# Substitutions in a nanobody directed at a Rhizobium RpfG family response regulator

The target is an RpfG family response regulator and c-di-GMP phosphodiesterase from Rhizobium, possibly a single domain of it: MSKEHSEQPVVLVVEDEYLLAFDLADSLGDRDLIVLGPAPTIAQALSLIAETDEIDCAILDVSIKGEMVFPVAEALSERGIPFVFTTGYEKSVFGERFSDIEVYSKPLDIERVTTEISTLAHDHCVKRGHA

The starting binder is a nanobody of 123 residues: EVQLVESGGGLVQPGGSLRLSCAASGFDLSKDLMSWVRQAPGKGLEWVATIWGEEGETDYVDSVQGRFTISRDNAKKSLYLQMNSLRAEDTAVYYCARFPLSLDDDDDDSYKRGQGTLVTVSS

Numbering is sequential along each chain and follows no antibody scheme. All structures and effects on binding described here are computed predictions, not laboratory measurements.

The site includes a target helix bearing Tyr18, Leu19, Phe22 and Ala25, which meets the binder's framework and its three binding loops, CDR1 to CDR3. Beside it, a target strand and loop run from Ile34 to Pro40. CDR3 follows this stretch, forming a backbone hydrogen bond with target Gly37. Each mutant is built on the running best, initially the starting binder, and compared with it.

## Trp52 to Tyr, Glu55 to Asp, Asp109 to Asn and Ser110 to Thr

Carrying these four substitutions, the binder forms a predicted interaction that matches that of the running best. In CDR2, Tyr52 rests on target Pro40 as tryptophan did, suggesting that either ring serves, while position 55 still lacks a lasting contact. In CDR3, Asn109 settles against target Ile34, and Thr110 loses the serine's faint contacts. None is retained.

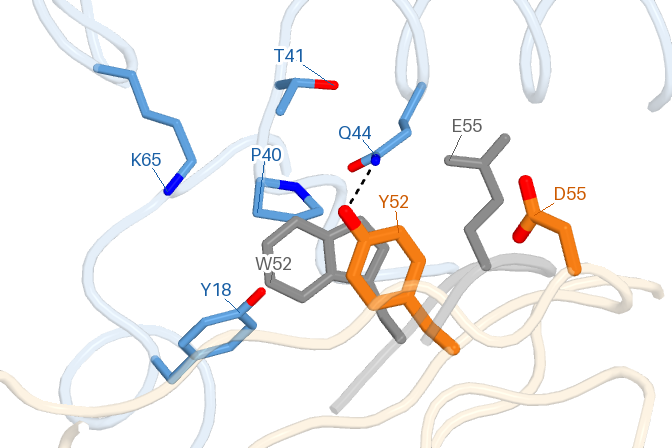
Trp52 to Tyr and Glu55 to Asp, with old side chains gray, new ones orange, and target residues including Pro40 and Gln44 blue. Throughout, dashed lines are the polar contacts of just the one model drawn; the text counts only contacts that most of the models share.

## Leu103 to Arg

Leu103 to Arg is expected to leave binding as is. This CDR3 leucine lies against target Val10, Leu36 and Thr52. Arginine exchanges target Leu36 for Ile34 and adds a salt bridge to target Glu54. Its long aliphatic stem may stand in for leucine, and the charge pair brings no evident net benefit. Leucine stays.

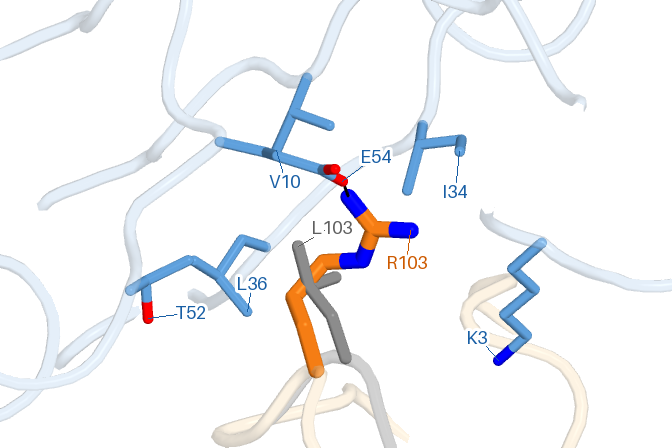
Leu103 to Arg among target Val10, Ile34, Leu36, Thr52 and Glu54.

## Trp52 to Tyr, Phe99 to Tyr, Leu101 to Thr and Ser102 to Asp

With these substitutions in place, modelled binding is weaker than for the running best. In CDR3, Tyr99 loses the phenylalanine's contacts with target Ala21 and Ala25, Thr101 only grazes target Gly37, and Asp102 has no stable partner. Tyr52 adds target Gln44. Thinner CDR3 packing may explain the loss, and the mutant is set aside.

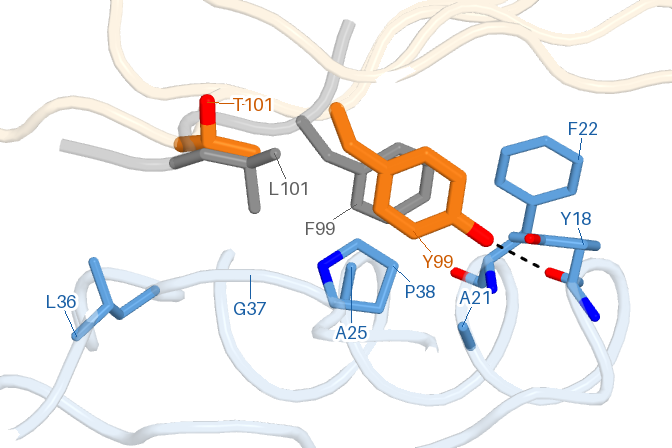
Phe99 to Tyr and Leu101 to Thr beside target Ala21, Phe22, Ala25 and Gly37.

## Pro100 to Asp and Asp109 to Tyr

This pair leaves the binder's predicted hold looser than that of the running best. Tyr109 finds target Asp26 and Gly29, but Asp100 no longer makes the proline's backbone hydrogen bond to target Gly37. The new packing may not repay the loss of a bond that positions CDR3. Neither substitution is kept.

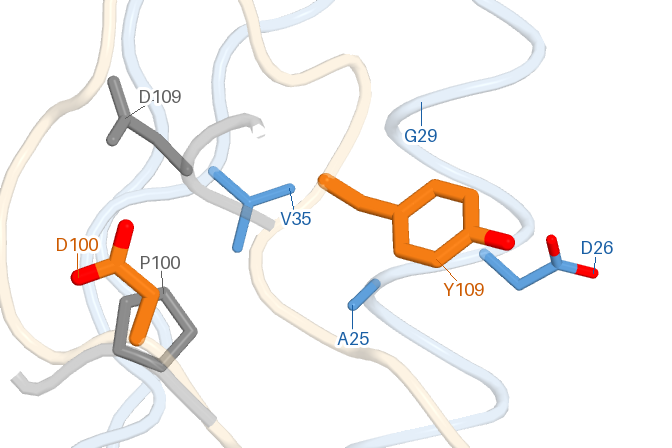
Pro100 to Asp and Asp109 to Tyr with target Asp26 and Gly29, the old binder superimposed on the new pose.

## Leu101 to Gln

For Leu101 to Gln, the computed verdict is a gain. Leucine simply rests against target Gly37, whereas glutamine hydrogen bonds to target Gln44 and the backbone of target Pro38. Binder Trp52 also gains contact with target Gln44. An amide can both donate and accept hydrogen bonds, which probably suits this polar patch. The mutant becomes the running best.

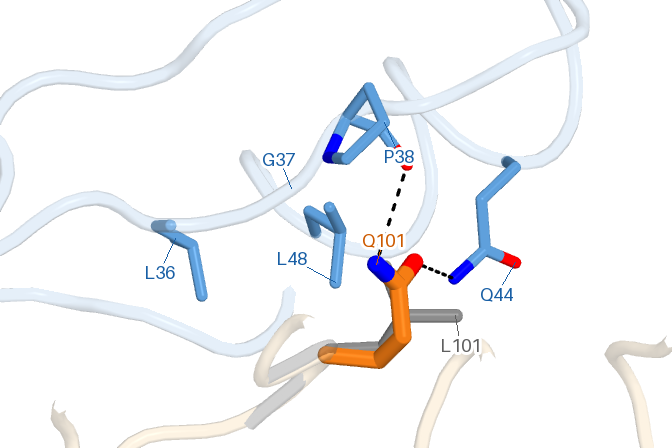
Leu101 to Gln with target Gly37, Pro38 and Gln44.

## Thr50 to Tyr, Asp59 to Tyr, Phe99 to His and Leu103 to Gln

These substitutions yield a far looser binder in the prediction and are discarded. In the running best, CDR2 residues Thr50 and Asp59 meet target Tyr18, with Asp59 hydrogen bonding to it and forming a salt bridge with target Lys65. Phe99 and Leu103 supply nonpolar packing. The mutant cannot be placed reliably on the target, so its contacts offer no explanation.

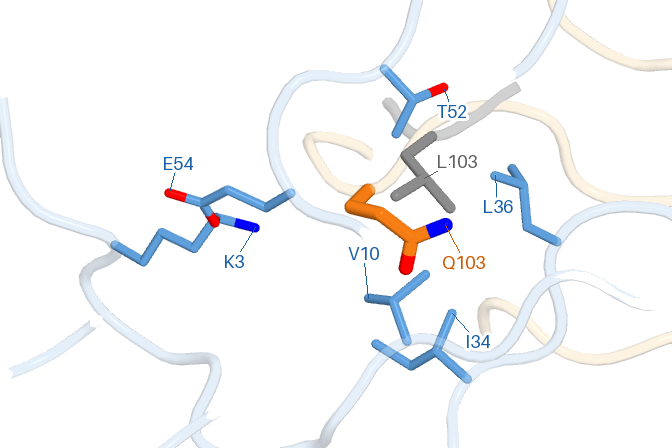
Leu103 to Gln with target Val10, Leu36 and Thr52.

## Asp109 to Asn

Carrying Asp109 to Asn, the binder is predicted to match the running best. Asp109 at this stage forms a salt bridge with target Lys3, while the neutral asparagine merely brushes target Ile34 and Val35. That bridge therefore seems to contribute little. The running best is unchanged.

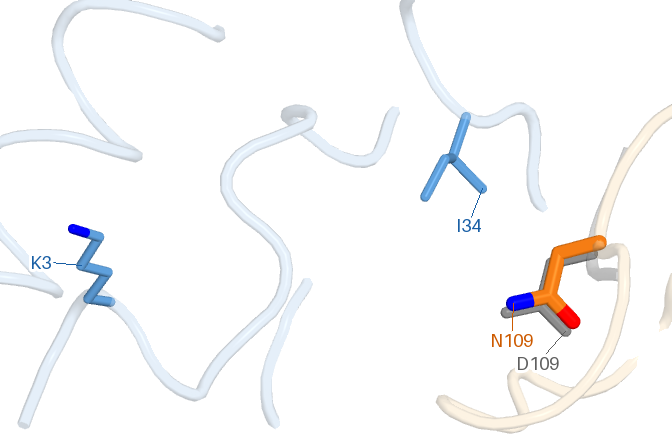
Asp109 to Asn near target Lys3 and Ile34.

## Leu33 to Tyr, Ser35 to Asp, Thr50 to Ala and Asp59 to Thr

This combination is expected to weaken binding greatly and is not kept. Binder Leu33, in CDR1, joins Thr50 and Asp59 around target Tyr18, and Ser35 skims target Phe22. Remodelling that cluster while placing a charge near a nonpolar ring could be costly, but there is no dependable model of the complex to confirm this.

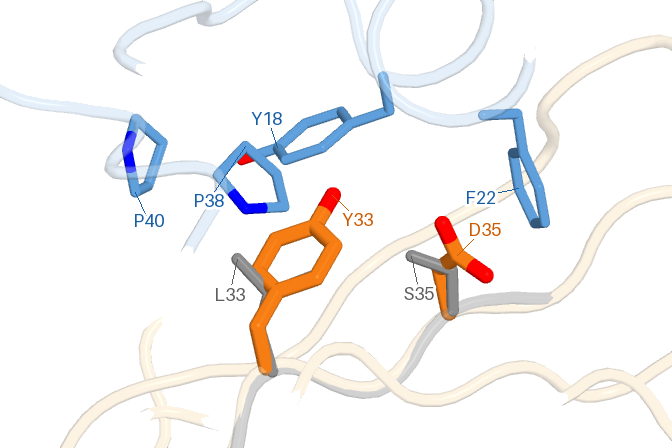
Leu33 to Tyr and Ser35 to Asp with target Tyr18 and Phe22, the mutant superimposed on the earlier pose.

## Ser102 to Asp and Tyr111 to Ile

With this CDR3 pair in place, predicted binding is stronger than for the running best. Position 102 only grazes target Leu36, before and after. Tyr111 lay against target Phe22 and Ala25; the smaller, branched Ile111 meets target Ala25 and Val35. Binder Leu103 also trades target Thr52 for Ile34. A better nonpolar fit at 111 is plausible, though neither substitution is tested alone. Both are carried forward.

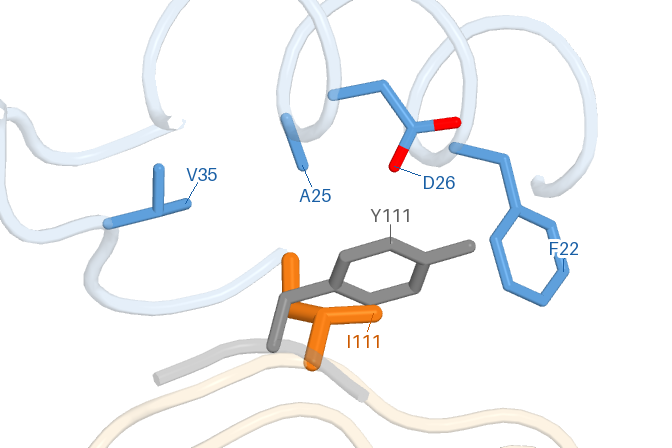
Tyr111 to Ile with target Phe22, Ala25, Asp26 and Val35.

## Glu54 to Pro

Glu54 to Pro leaves the binder's modelled hold as it was. Neither side chain at this CDR2 position engages the target consistently, which may be why losing a charge and stiffening the loop matter little. Glutamate stays.

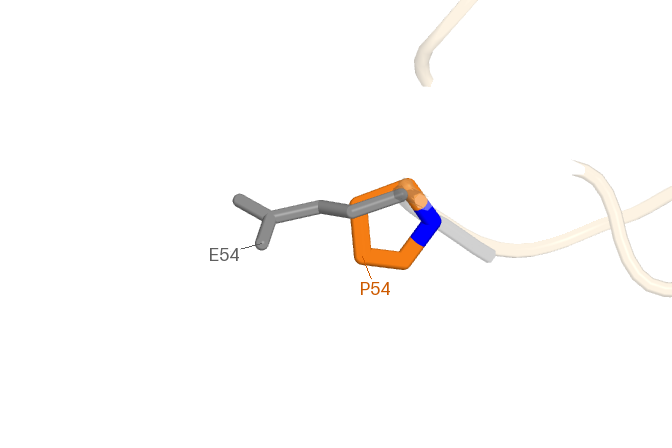
Binder Glu54 to Pro, with no target residue near enough to draw.

## Ser35 to Phe and Leu103 to Ile

For this pair, the computed verdict is a large loss. Phe35 reaches target Phe22, where serine had no lasting contact, and Ile103 keeps the leucine's partners while adding target Thr52. However, binder Val37 leaves target Phe22, Trp52 leaves target Gln44, and Asp59 loses its hydrogen bond to target Tyr18. The bulky ring may disturb the surrounding fit. Both substitutions are dropped.

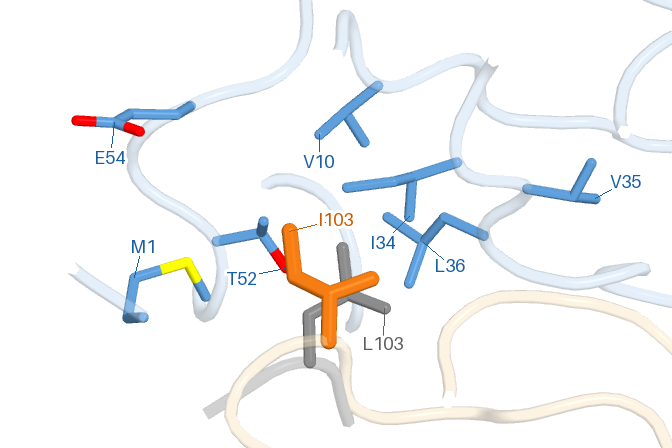
Leu103 to Ile among target Val10, Ile34, Leu36 and Thr52.

## Leu33 to Val

Leu33 to Val, applied to this binder, yields a far looser predicted complex. The shorter valine still touches target Pro40 but no longer reaches target Tyr18. The hydrogen bond from Asp59 to that tyrosine also disappears, as does the contact of Trp52 with target Gln44. Leucine's reach thus appears to support neighboring interactions, and it is retained.

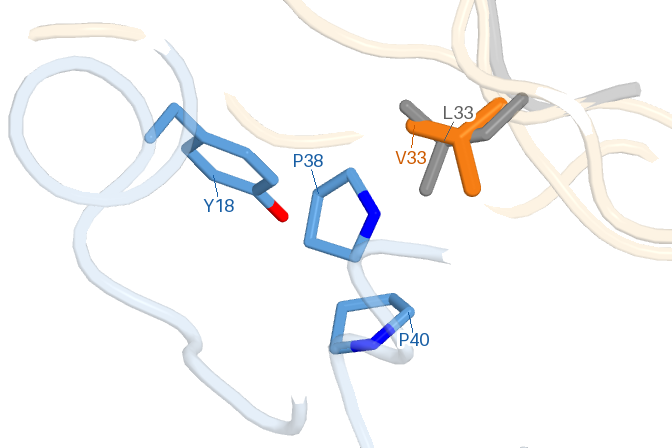
Leu33 to Val with target Tyr18, Pro38 and Pro40.

## Thr50 to Asn, Phe99 to Tyr, Pro100 to Asn and Leu103 to Ile

Carrying these substitutions, the binder forms a far weaker predicted interaction than the running best. The replaced residues span the site, contacting target Tyr18, Phe22, Gly37 and Val10, respectively. No trustworthy binding arrangement emerges, so the cause is unresolved. The mutant is set aside.

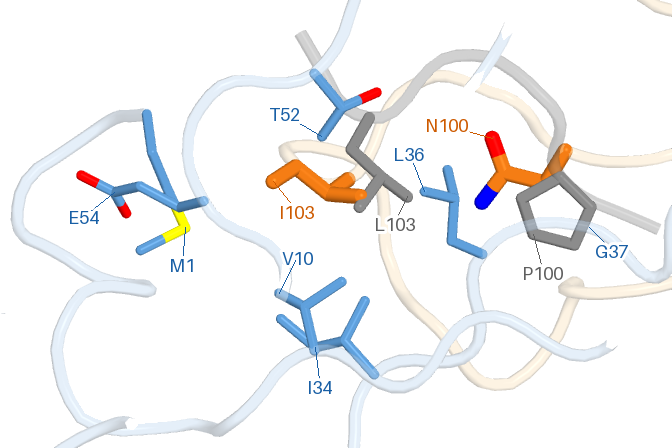
Pro100 to Asn and Leu103 to Ile with target Val10, Leu36 and Gly37.

## Ser35 to His, Asp59 to Gly, Phe99 to Asn and Gln101 to Ala

This set is expected to weaken binding severely and is discarded. It removes the hydrogen bonding side chains of Asp59 and Gln101 and the ring that lies on target Phe22 and Pro38, while enlarging position 35. Any of these could matter, but the mutant's placement is too uncertain to say.

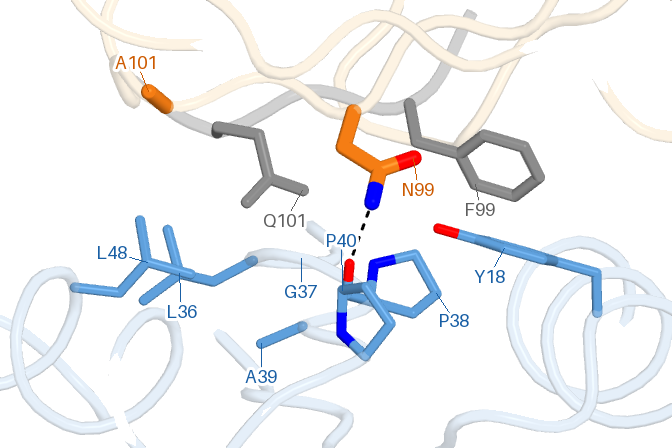
Phe99 to Asn and Gln101 to Ala with target Tyr18, Gly37 and Pro38.

## Leu29 to Ile, Pro100 to Arg, Asp102 to Ser and Asp108 to Thr

With these four in place, modelled binding is stronger than for the running best. Ile29, in CDR1, remains off the interface, while the restored Ser102 and Thr108 lightly touch target Leu36 and Gln8, respectively. Arg100 preserves the backbone bond to target Gly37, unlike the earlier aspartate. The unchanged Ser110 now hydrogen bonds to the backbone of target Val35, although some packing elsewhere is lost. CDR3 may settle better along the strand, but no single substitution can be credited. All four are carried forward.

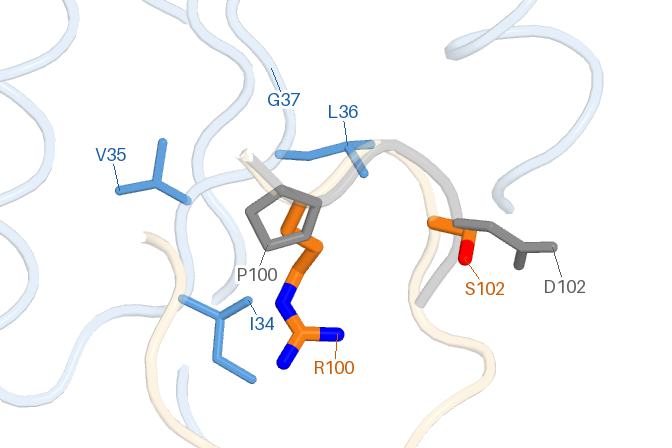
Pro100 to Arg and Asp102 to Ser along target Ile34 to Gly37.

## Leu33 to Tyr and Asp59 to Ile

This pair leaves the predicted hold far looser than that of the running best. Tyr33 keeps the leucine's partners and adds target Pro38. Ile59 still touches target Tyr18, but can neither hydrogen bond to it nor pair with target Lys65. Extra packing, including framework contacts with target Phe22, apparently fails to replace these polar interactions. Neither substitution is kept.

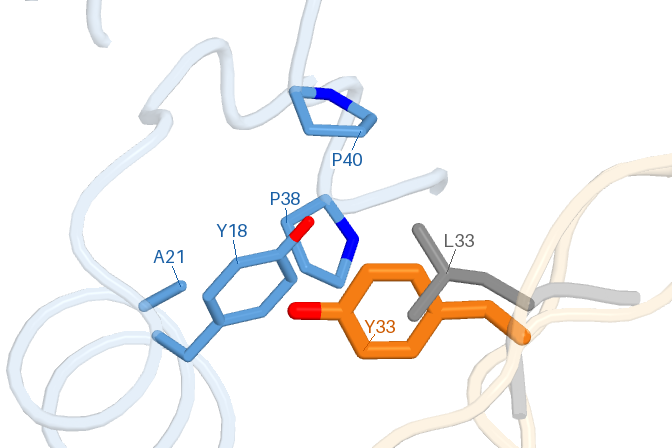
Leu33 to Tyr with target Tyr18, Ala21, Pro38 and Pro40.

## Gln101 to Tyr and Ser110 to Ile

For these two substitutions, the computed verdict is a large loss. Tyr101 packs more widely and retains a hydrogen bond to target Pro38, but loses those to target Gly37 and Gln44. Ile110 gains target Ala25 and Gly29 while giving up the bond to target Val35. Again, added bulk seems a poor exchange for hydrogen bonds, and the running best stands.

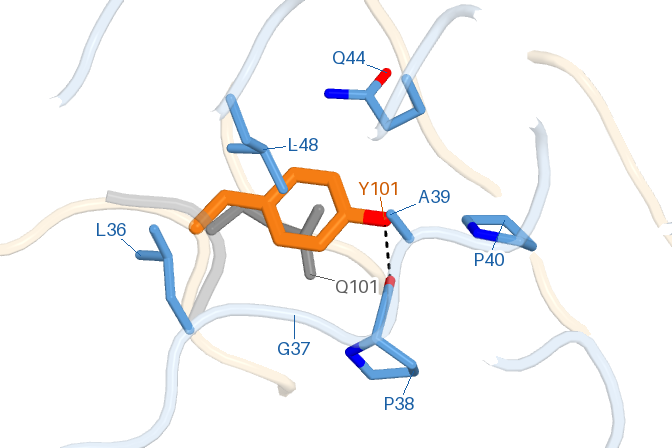
Gln101 to Tyr with target Gly37, Pro38, Gln44 and Leu48.

## Ser110 to Arg

Ser110 to Arg is predicted to yield a looser binder. Serine both touches target Val35 and bonds to its backbone, whereas arginine finds no stable partner. Binder Trp52, Gln101 and Ile111 also lose some packing. A small hydroxyl side chain probably fits this arrangement of CDR3 better, and serine stays.

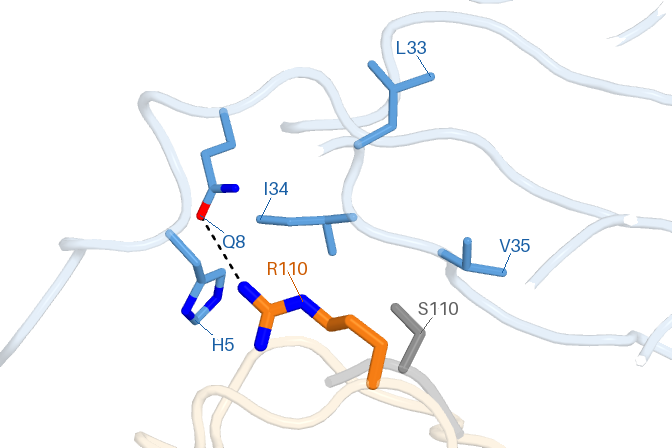
Ser110 to Arg with target Gln8, Leu33, Ile34 and Val35.

## The final design and what the target asks of a binder

The best design overall has this sequence: EVQLVESGGGLVQPGGSLRLSCAASGFDISKDLMSWVRQAPGKGLEWVATIWGEEGETDYVDSVQGRFTISRDNAKKSLYLQMNSLRAEDTAVYYCARFRQSLDDDDTDSIKRGQGTLVTVSS

It carries Leu29 to Ile, Pro100 to Arg, Leu101 to Gln, Asp108 to Thr and Tyr111 to Ile. Its predicted binding is far stronger than that of the starting binder, and its interface is modelled with confidence.

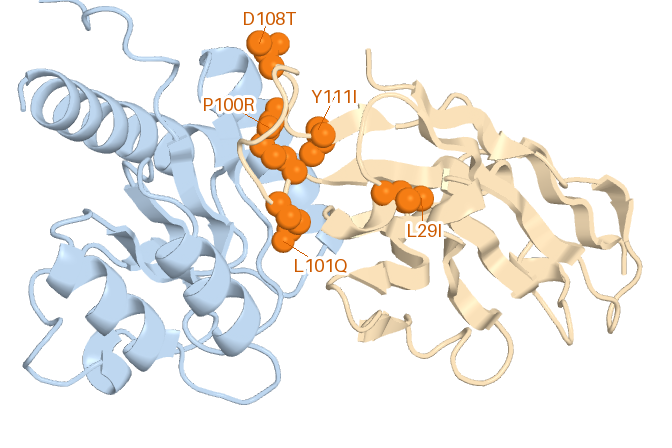
The final complex, with the target pale blue, the binder pale orange and side chains that differ from the start as orange spheres.

Around target Tyr18, the predictions favor a binder with leucine's nonpolar reach at 33 and an aspartate at 59 that engages both the tyrosine and target Lys65. Binder Leu45, Trp47, Thr50 and Phe99 complete the packing on the helix, and an aromatic ring at 52 covers target Pro40, though none of these is tested alone.

Along the target strand and loop, they favor hydrogen bonds: the backbone of position 100 to target Gly37, glutamine at 101 to target Gln44 and the nearby backbone, and serine at 110 to target Val35. Aliphatic packing from positions 103 and 111 accompanies these bonds, with arginine tolerated at 103.

The predictions argue against shortening Leu33 or placing arginine at 110. With less certainty, because the substitutions come in groups, they also disfavor bulk at 35, aspartate at 100, more polar replacements for Phe99, and trading the hydrogen bonds at 59, 101 or 110 for additional packing.